Mutating a nanobody against a GatB/YqeY domain protein

The starting design is a 124-residue nanobody (VHH) modelled against a largely helical surface of a GatB/YqeY domain-containing protein from the Microgenomates group. All structures and binding changes described here are computational predictions, not experimental observations.

Target sequence: MLSADRIKAEMVAAMKSGDALKVSVLRMLISALGYKQIDVQRDLTDEDVTVVVQNEAKKRREAIESFAKAGRTESVAKEKRELEILQAYLPK

Starting nanobody: QVKLEESGGGLVQAGGSLRLSCAASERSSRILASAWFRQAPGAEREFVAVILAVLGITYYADSVKGRFTISRDNAKVTVYLQMNNLKREDTAVYFCAVSNEFVFSPDEDDYDYWGQGTQVTVSS

Backbone model:
Amino acid sequence: MLSADRIKAEMVAAMKSGDALKVSVLRMLISALGYKQIDVQRDLTDEDVTVVVQNEAKKRREAIESFAKAGRTESVAKEKRELEILQAYLPK
Amino acid sequence: QVKLEESGGGLVQAGGSLRLSCAASERSSRILASAWFRQAPGAEREFVAVILAVLGITYYADSVKGRFTISRDNAKVTVYLQMNNLKREDTAVYFCAVSNEFVFSPDEDDYDYWGQGTQVTVSS
């Protein structure tokens, strides 16, 4: 199960290694988790964290489809890289 | 729009402790990240620590890890920095900074509002 502690550890590692794209993606994920916790008004379970990651990945898949229809090839490439980062945290 | 006031600074001997406080001028649920930075004379301002409003997530600069603790009083929306085992190198003006977004970053440009600073002087 994925946890907020693991995501924090990955964020710290990405900052130290200078992986700017991974830092950006994980920052967005931490933000989504924070807003989820505010919304539910309880501590998040590992299952909650997994659902949030799944939803963020879905947003990237939808953006890829939309940008591809608009011929926005650079935007498609960026969204695909972000999706790959998010998928690393999902169960197979 | 958010005004921050740091307090708790002062003169302390090396090895001593201080606790800094940062109070917002008004209660605001929009403060989602709070950080401490510091600036020694003639140096650039450097990151010290950050705490998020939820998730229980903190991060520390390597130079203070294990000696400093950032904490937050959710009821009062007050942020603290407990500084233990102080060294001469910790002498600086300490600034509180906050963001309206969940910022987990050592980059000062990511913070929206800043306090005026409180002086911490560590004598040998």

Residues are numbered sequentially along each chain, not by an antibody scheme. In the nanobody's CDR2, Val54 and Leu55 lie against target Gly34 and Gln37, Ile57 and Thr58 meet target Lys8, and Tyr59 covers target Val12 and Met15. From CDR3, Phe102 rests on the target helix around Gly34, while Phe104 and Pro106 gather near target Met15. Leu32 of CDR1 touches target Tyr35. Salt bridges join binder Asp62 to target Lys16 and binder Asp110 to target Arg27.

Each round mutates the template, meaning the best nanobody so far.

1. Phe102Tyr adds a hydroxyl to the CDR3 ring that lies against target Ser31, Gly34, Tyr35 and Ile38. The mutant ranks far worse, and the template stays. No reliable pose emerges, so the cause can only be inferred: glycine lets a ring come very close to a helix, and such a fit may leave neither room nor a hydrogen-bond partner for a hydroxyl.

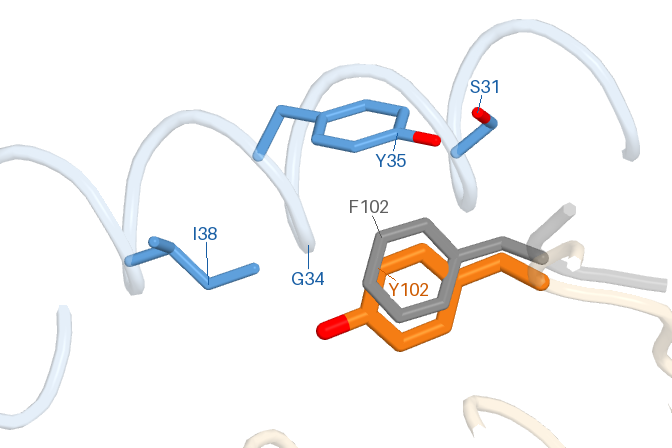
Phe102Tyr, with the old side chain in gray, the new one in orange, and target Ser31, Gly34, Tyr35 and Ile38 in blue. Only one of the repeated predictions is pictured each time, with dashes for its possible hydrogen bonds; the text follows the consensus of the predictions, so the two can differ.

2. Tyr59Asp and Phe104Thr replace two aromatic residues with small polar ones. Both rings touch target Val12 and Met15, and Phe104 also reaches target Lys8 and Met11. Predicted binding is reduced, so neither mutation is kept. The nanobody cannot be placed with confidence. Uncovering a hydrophobic patch is a plausible cause, though the two effects cannot be separated.

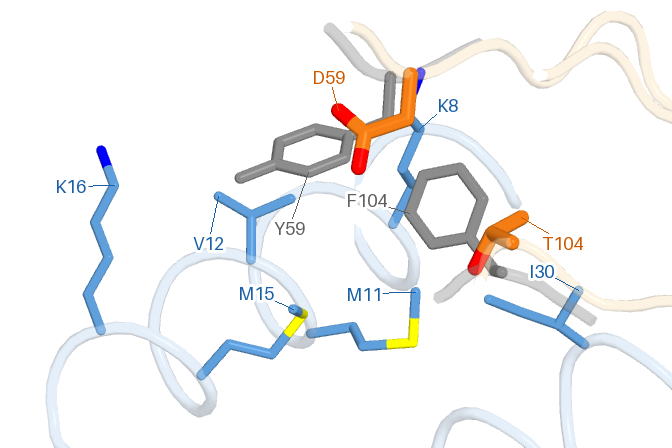
Tyr59Asp and Phe104Thr beside target Lys8, Met11, Val12, Met15, Lys16 and Ile30.

3. Leu32Trp puts the largest side chain at the CDR1 position that touches target Tyr35. This design ranks far worse and is dropped. Its pose is too uncertain to read contacts from, but the fused rings of tryptophan may be too broad for the space beside the helix.

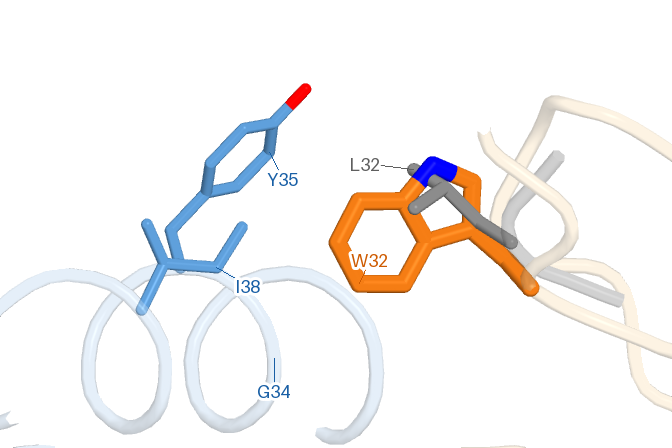
Leu32Trp with target Gly34, Tyr35 and Ile38.

4. Ile57Met exchanges a branched CDR2 side chain, resting against target Lys8, for a longer and more flexible one. Predicted binding is improved, and the mutant becomes the template. Met57 keeps the Lys8 contact and also reaches target Ile30, which suggests that it covers nonpolar surface beyond the reach of isoleucine.

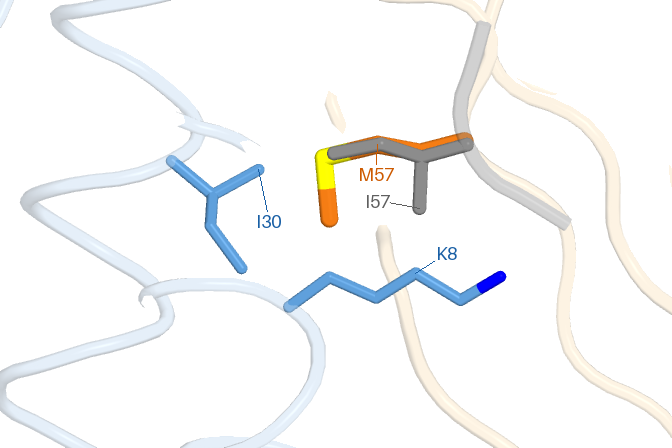
Ile57Met near target Lys8 and Ile30.

5. Val54Leu lengthens a CDR2 residue that, in the current template, touches target Gly34, Gln37 and Ile38. The ranking is about the same, so valine stays. Leu54 leaves Gly34, keeps the other contacts and forms a backbone hydrogen bond to Gln37, while binder Met57 gains target Ala4. However, binder Leu55 loses both its packing and its hydrogen bond with Gln37. The gains and losses appear to cancel.

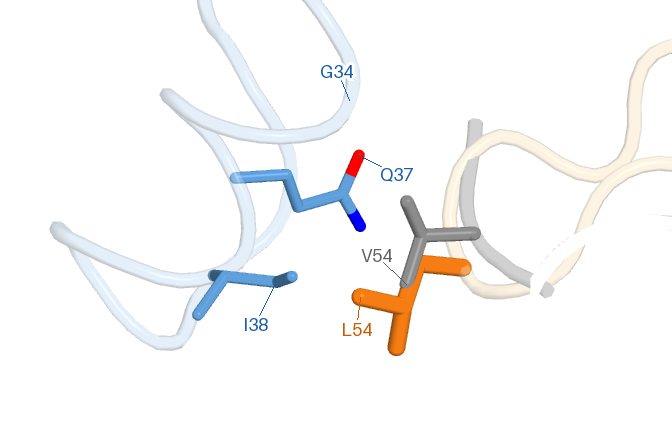
Val54Leu alongside target Gly34, Gln37 and Ile38.

6. Leu32Tyr places a single aromatic ring where leucine meets target Tyr35. Predicted binding is essentially unchanged, and the template keeps leucine. Tyr32 touches target Ile38 as well as Tyr35. A ring narrower than tryptophan's seems to fit, but an added contact need not bring an advantage.

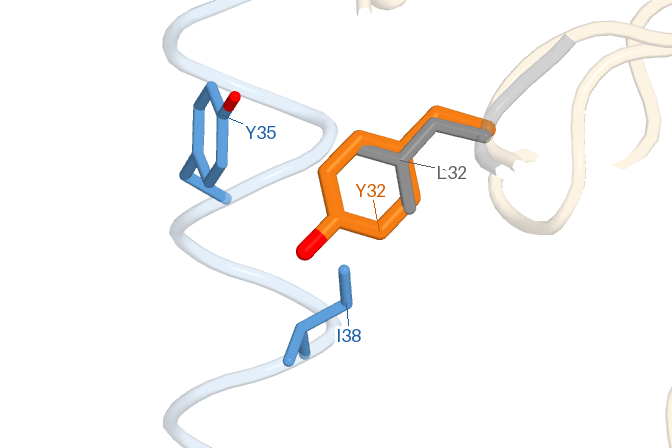
Leu32Tyr next to target Tyr35 and Ile38.

7. Asn100Gln extends by one methylene a CDR3 amide that only grazes target Tyr35. The mutant ranks about level with the template and is not adopted. Gln100 makes no lasting contact with the target, so there was probably little to lose here.

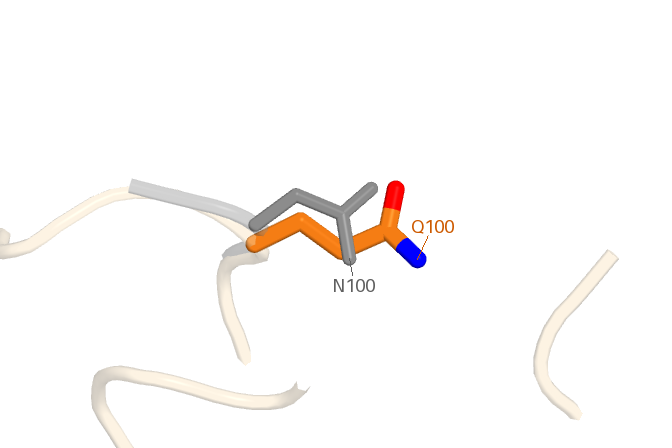
Asn100Gln, with no target residue close enough to be drawn.

8. Leu55Asn substitutes a polar side chain of similar size in CDR2. The leucine sits against target Leu33, Gly34 and Gln37, and its backbone hydrogen-bonds to Gln37. Predicted binding is sharply reduced, and Leu55 stays. Asn55 merely brushes Gln37. An amide is costly to remove from water and is likely a poor match for this nonpolar stretch of helix.

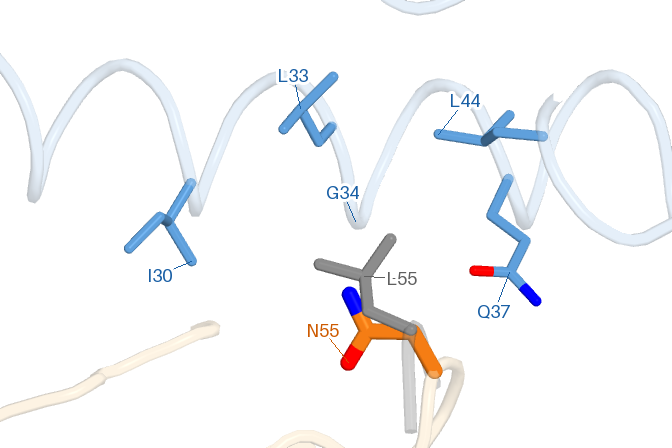
Leu55Asn among target Ile30, Leu33, Gly34, Gln37 and Leu44.

9. Tyr59Asn and Phe102Tyr together alter the ring over target Val12 and Met15 and the ring over target Ser31, Gly34, Tyr35 and Ile38. The pair ranks far worse and is discarded. There is no dependable pose to inspect. Phe102Tyr was very damaging alone in round 1 and could account for the result, so this round says little about Asn59.

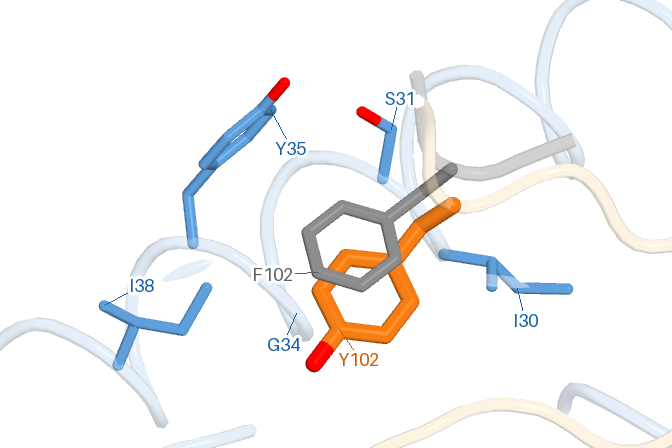
Phe102Tyr with target Ile30, Ser31, Gly34, Tyr35 and Ile38.

10. Tyr59Ile comes with Phe104Arg. In this template Tyr59 covers target Val12 and Met15, while Phe104 touches target Lys8 and Met11. Predicted binding is greatly reduced, leaving the template as it was. No trustworthy placement is found. Arginine would bring a positive charge close to Lys8 and to hydrophobic surface, but losing the tyrosine ring may also contribute.

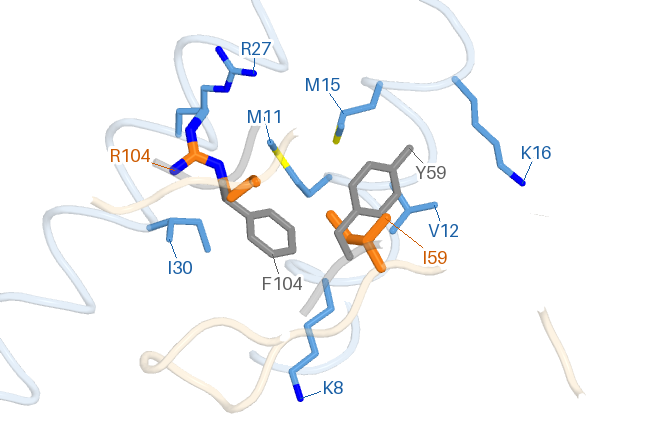
Tyr59Ile and Phe104Arg amid target Lys8, Met11, Val12, Met15, Lys16, Arg27 and Ile30.

11. Leu52Lys introduces a charge at a CDR2 position in only faint contact with target Ile30. It ranks far worse, and leucine is retained. The pose becomes uncertain, and so slight a contact does not explain so large an effect. Perhaps lysine's charge would be buried, or the leucine helps hold the loop in shape.

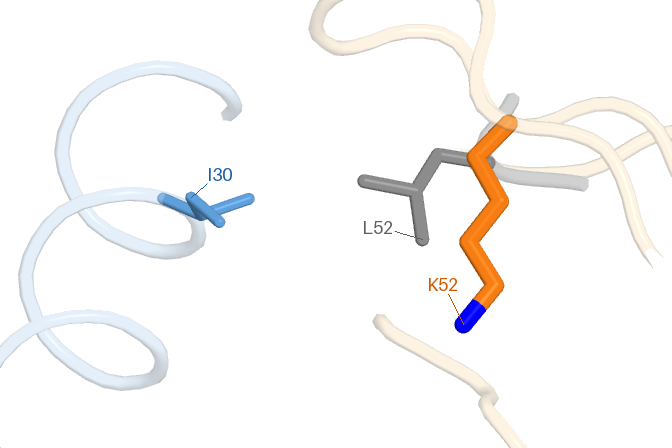
Leu52Lys beside target Ile30.

12. Val54Thr adds polarity against target Gly34, Gln37 and Ile38, while Tyr59Gly removes the side chain lying on target Val12 and Met15. The combination ranks far worse and is set aside. Thr54 retains only Gln37, Gly59 has no stable contact, and binder Lys65 now sits near the similarly charged target Lys16. Lost packing at both sites probably matters, though neither mutation can be singled out.

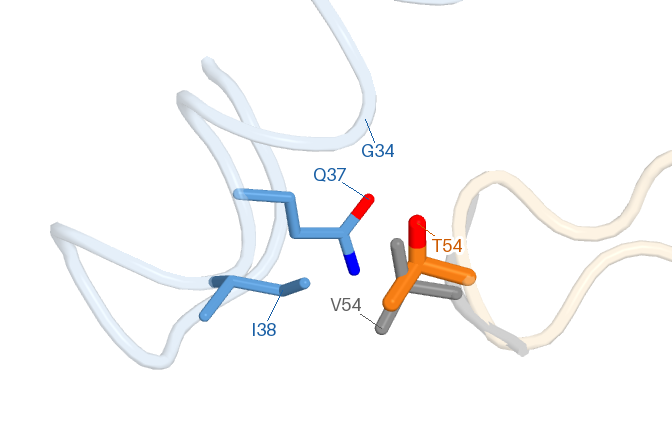
Val54Thr facing target Gly34, Gln37 and Ile38.

13. Leu55Phe enlarges the residue that touches target Leu33 and Gly34 and both packs against and hydrogen-bonds to target Gln37. Predicted binding is strongly reduced, so the template stands. Phe55 keeps Leu33 and reaches Leu44 in a target loop, but gives up Gly34 and Gln37. Hydrophobicity alone seems insufficient, as the flat ring may not nestle against the helix the way leucine does.

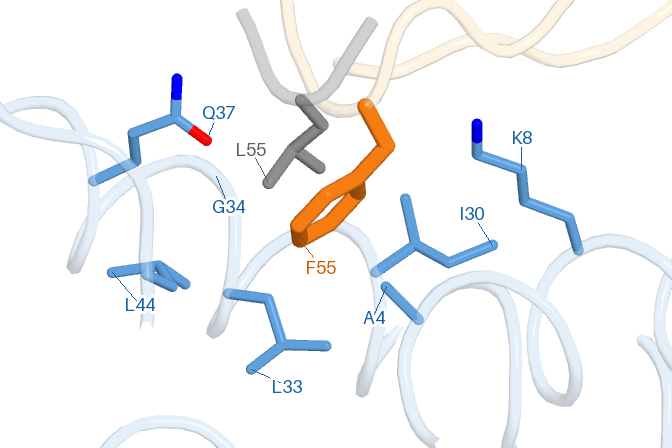
Leu55Phe with target residues including Leu33, Gly34, Gln37 and Leu44.

14. Phe104Leu trims the CDR3 ring on target Lys8 and Met11 to a smaller side chain that is still hydrophobic. The mutant ranks better and takes over as template, carrying Met57 with it. Leu104 keeps only Lys8, while binder Met57 gains target Ala4. The contacts at position 104 do not explain the gain, though less bulk there may let CDR2 settle more closely.

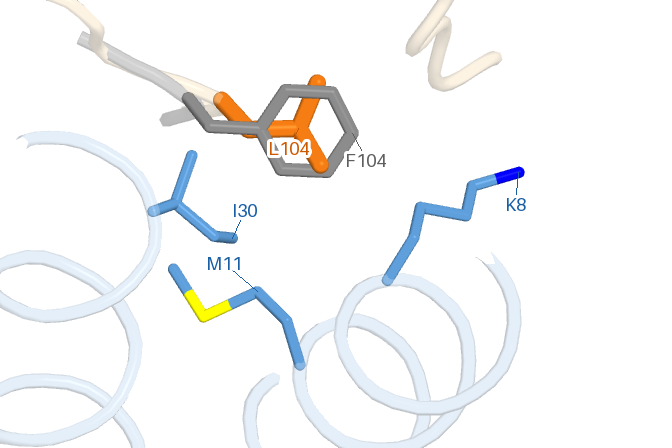
Phe104Leu near target Lys8, Met11 and Ile30.

15. Ala53Pro and Met57Phe both change CDR2. Ala53 has no persistent contact with the target, whereas Met57 touches target Ala4, Lys8 and Ile30. Predicted binding is improved, and both mutations enter the template. Pro53 also stays off the target, and Phe57 has the same partners as methionine. The backbone hydrogen bond to target Gln37 passes from binder Leu55 to Val54, which leaves target Gly34, and binder Lys65 approaches target Lys16. Proline may stiffen the loop and phenylalanine may fill its site more fully, but neither is tested alone.

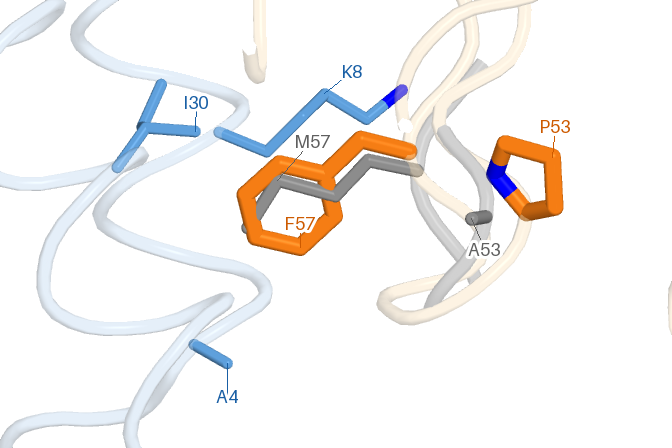
Ala53Pro and Met57Phe with target Ala4, Lys8 and Ile30.

16. Leu32Phe sets a plain aromatic ring in place of the leucine touching target Tyr35. The ranking hardly moves, and leucine remains. Like tyrosine before it, Phe32 adds a contact with target Ile38. This position apparently accepts a single ring without profiting from it.

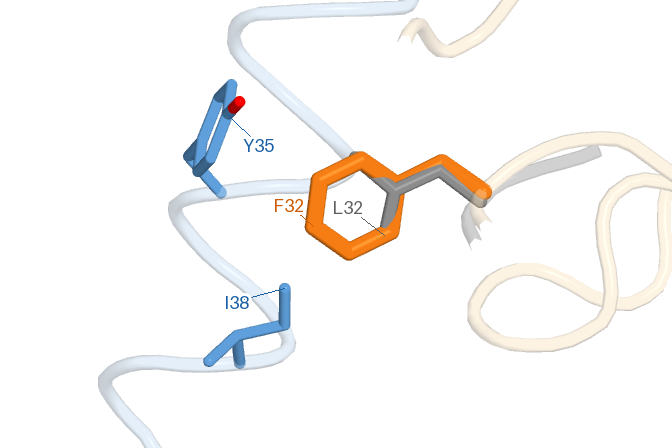
Leu32Phe alongside target Tyr35 and Ile38.

17. Leu55Phe is now made in the altered CDR2, where leucine still lies against target Leu33, Gly34 and Gln37 but lacks its hydrogen bond. Once more the mutant ranks far worse and is not kept. Phe55 touches target Leu33, Gly34 and Leu44 but loses Gln37, and binder Val54 loses its hydrogen bond to Gln37 and its contact with target Ile38. In both backgrounds, the ring seems to loosen the loop's hold on Gln37.

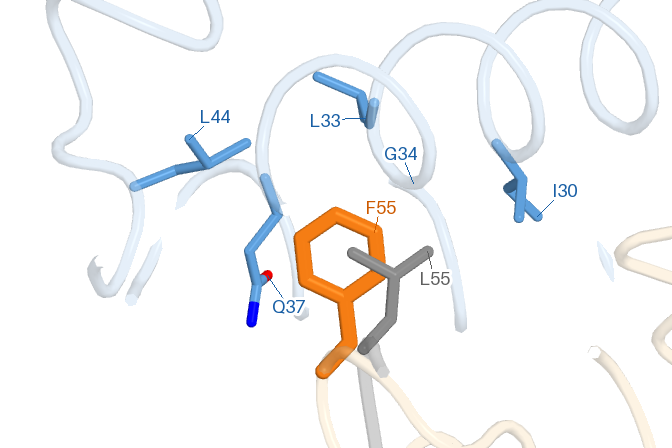
Leu55Phe among target Ile30, Leu33, Gly34, Gln37 and Leu44.

The best design is the template from round 15, which differs from the start by Ala53Pro, Ile57Phe and Phe104Leu. It ranks far better than the starting nanobody, and its interface is predicted with confidence.

Final nanobody: QVKLEESGGGLVQAGGSLRLSCAASERSSRILASAWFRQAPGAEREFVAVILPVLGFTYYADSVKGRFTISRDNAKVTVYLQMNNLKREDTAVYFCAVSNEFVLSPDEDDYDYWGQGTQVTVSS

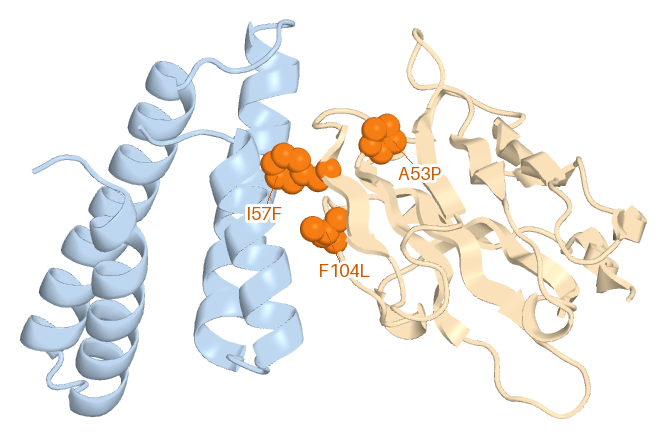
The final complex, with the target in pale blue, the nanobody in pale orange and the side chains that differ from the start as orange spheres.

For this target, the predictions favor hydrophobic side chains sized to fit its helices. Around target Gly34, that means phenylalanine at binder position 102 and leucine at 55, with valine or leucine at 54 and a CDR2 backbone hydrogen bond to target Gln37. Position 57 does best with a large nonpolar residue spanning target Ala4, Lys8 and Ile30: methionine improves on isoleucine, and phenylalanine together with Pro53 ranks better still.

Near target Val12 and Met15, the favored design keeps binder Tyr59, although that residue is only ever replaced alongside another mutation. Leucine is preferred to phenylalanine at 104, where it ends up against target Met15. Binder Val103 rests on target Arg27, and the backbone of binder Thr58 hydrogen-bonds to target Lys8. The salt bridges from binder Asp62 and Asp110 to target Lys16 and Arg27 persist, though no round tests their worth.

The predictions argue against tyrosine at binder position 102, asparagine or phenylalanine at 55, tryptophan at 32 and lysine at 52. They also disfavor giving up Tyr59 while placing a polar or charged residue at 104. A single ring at 32 or glutamine at 100 is tolerated, but brings no expected gain in binding.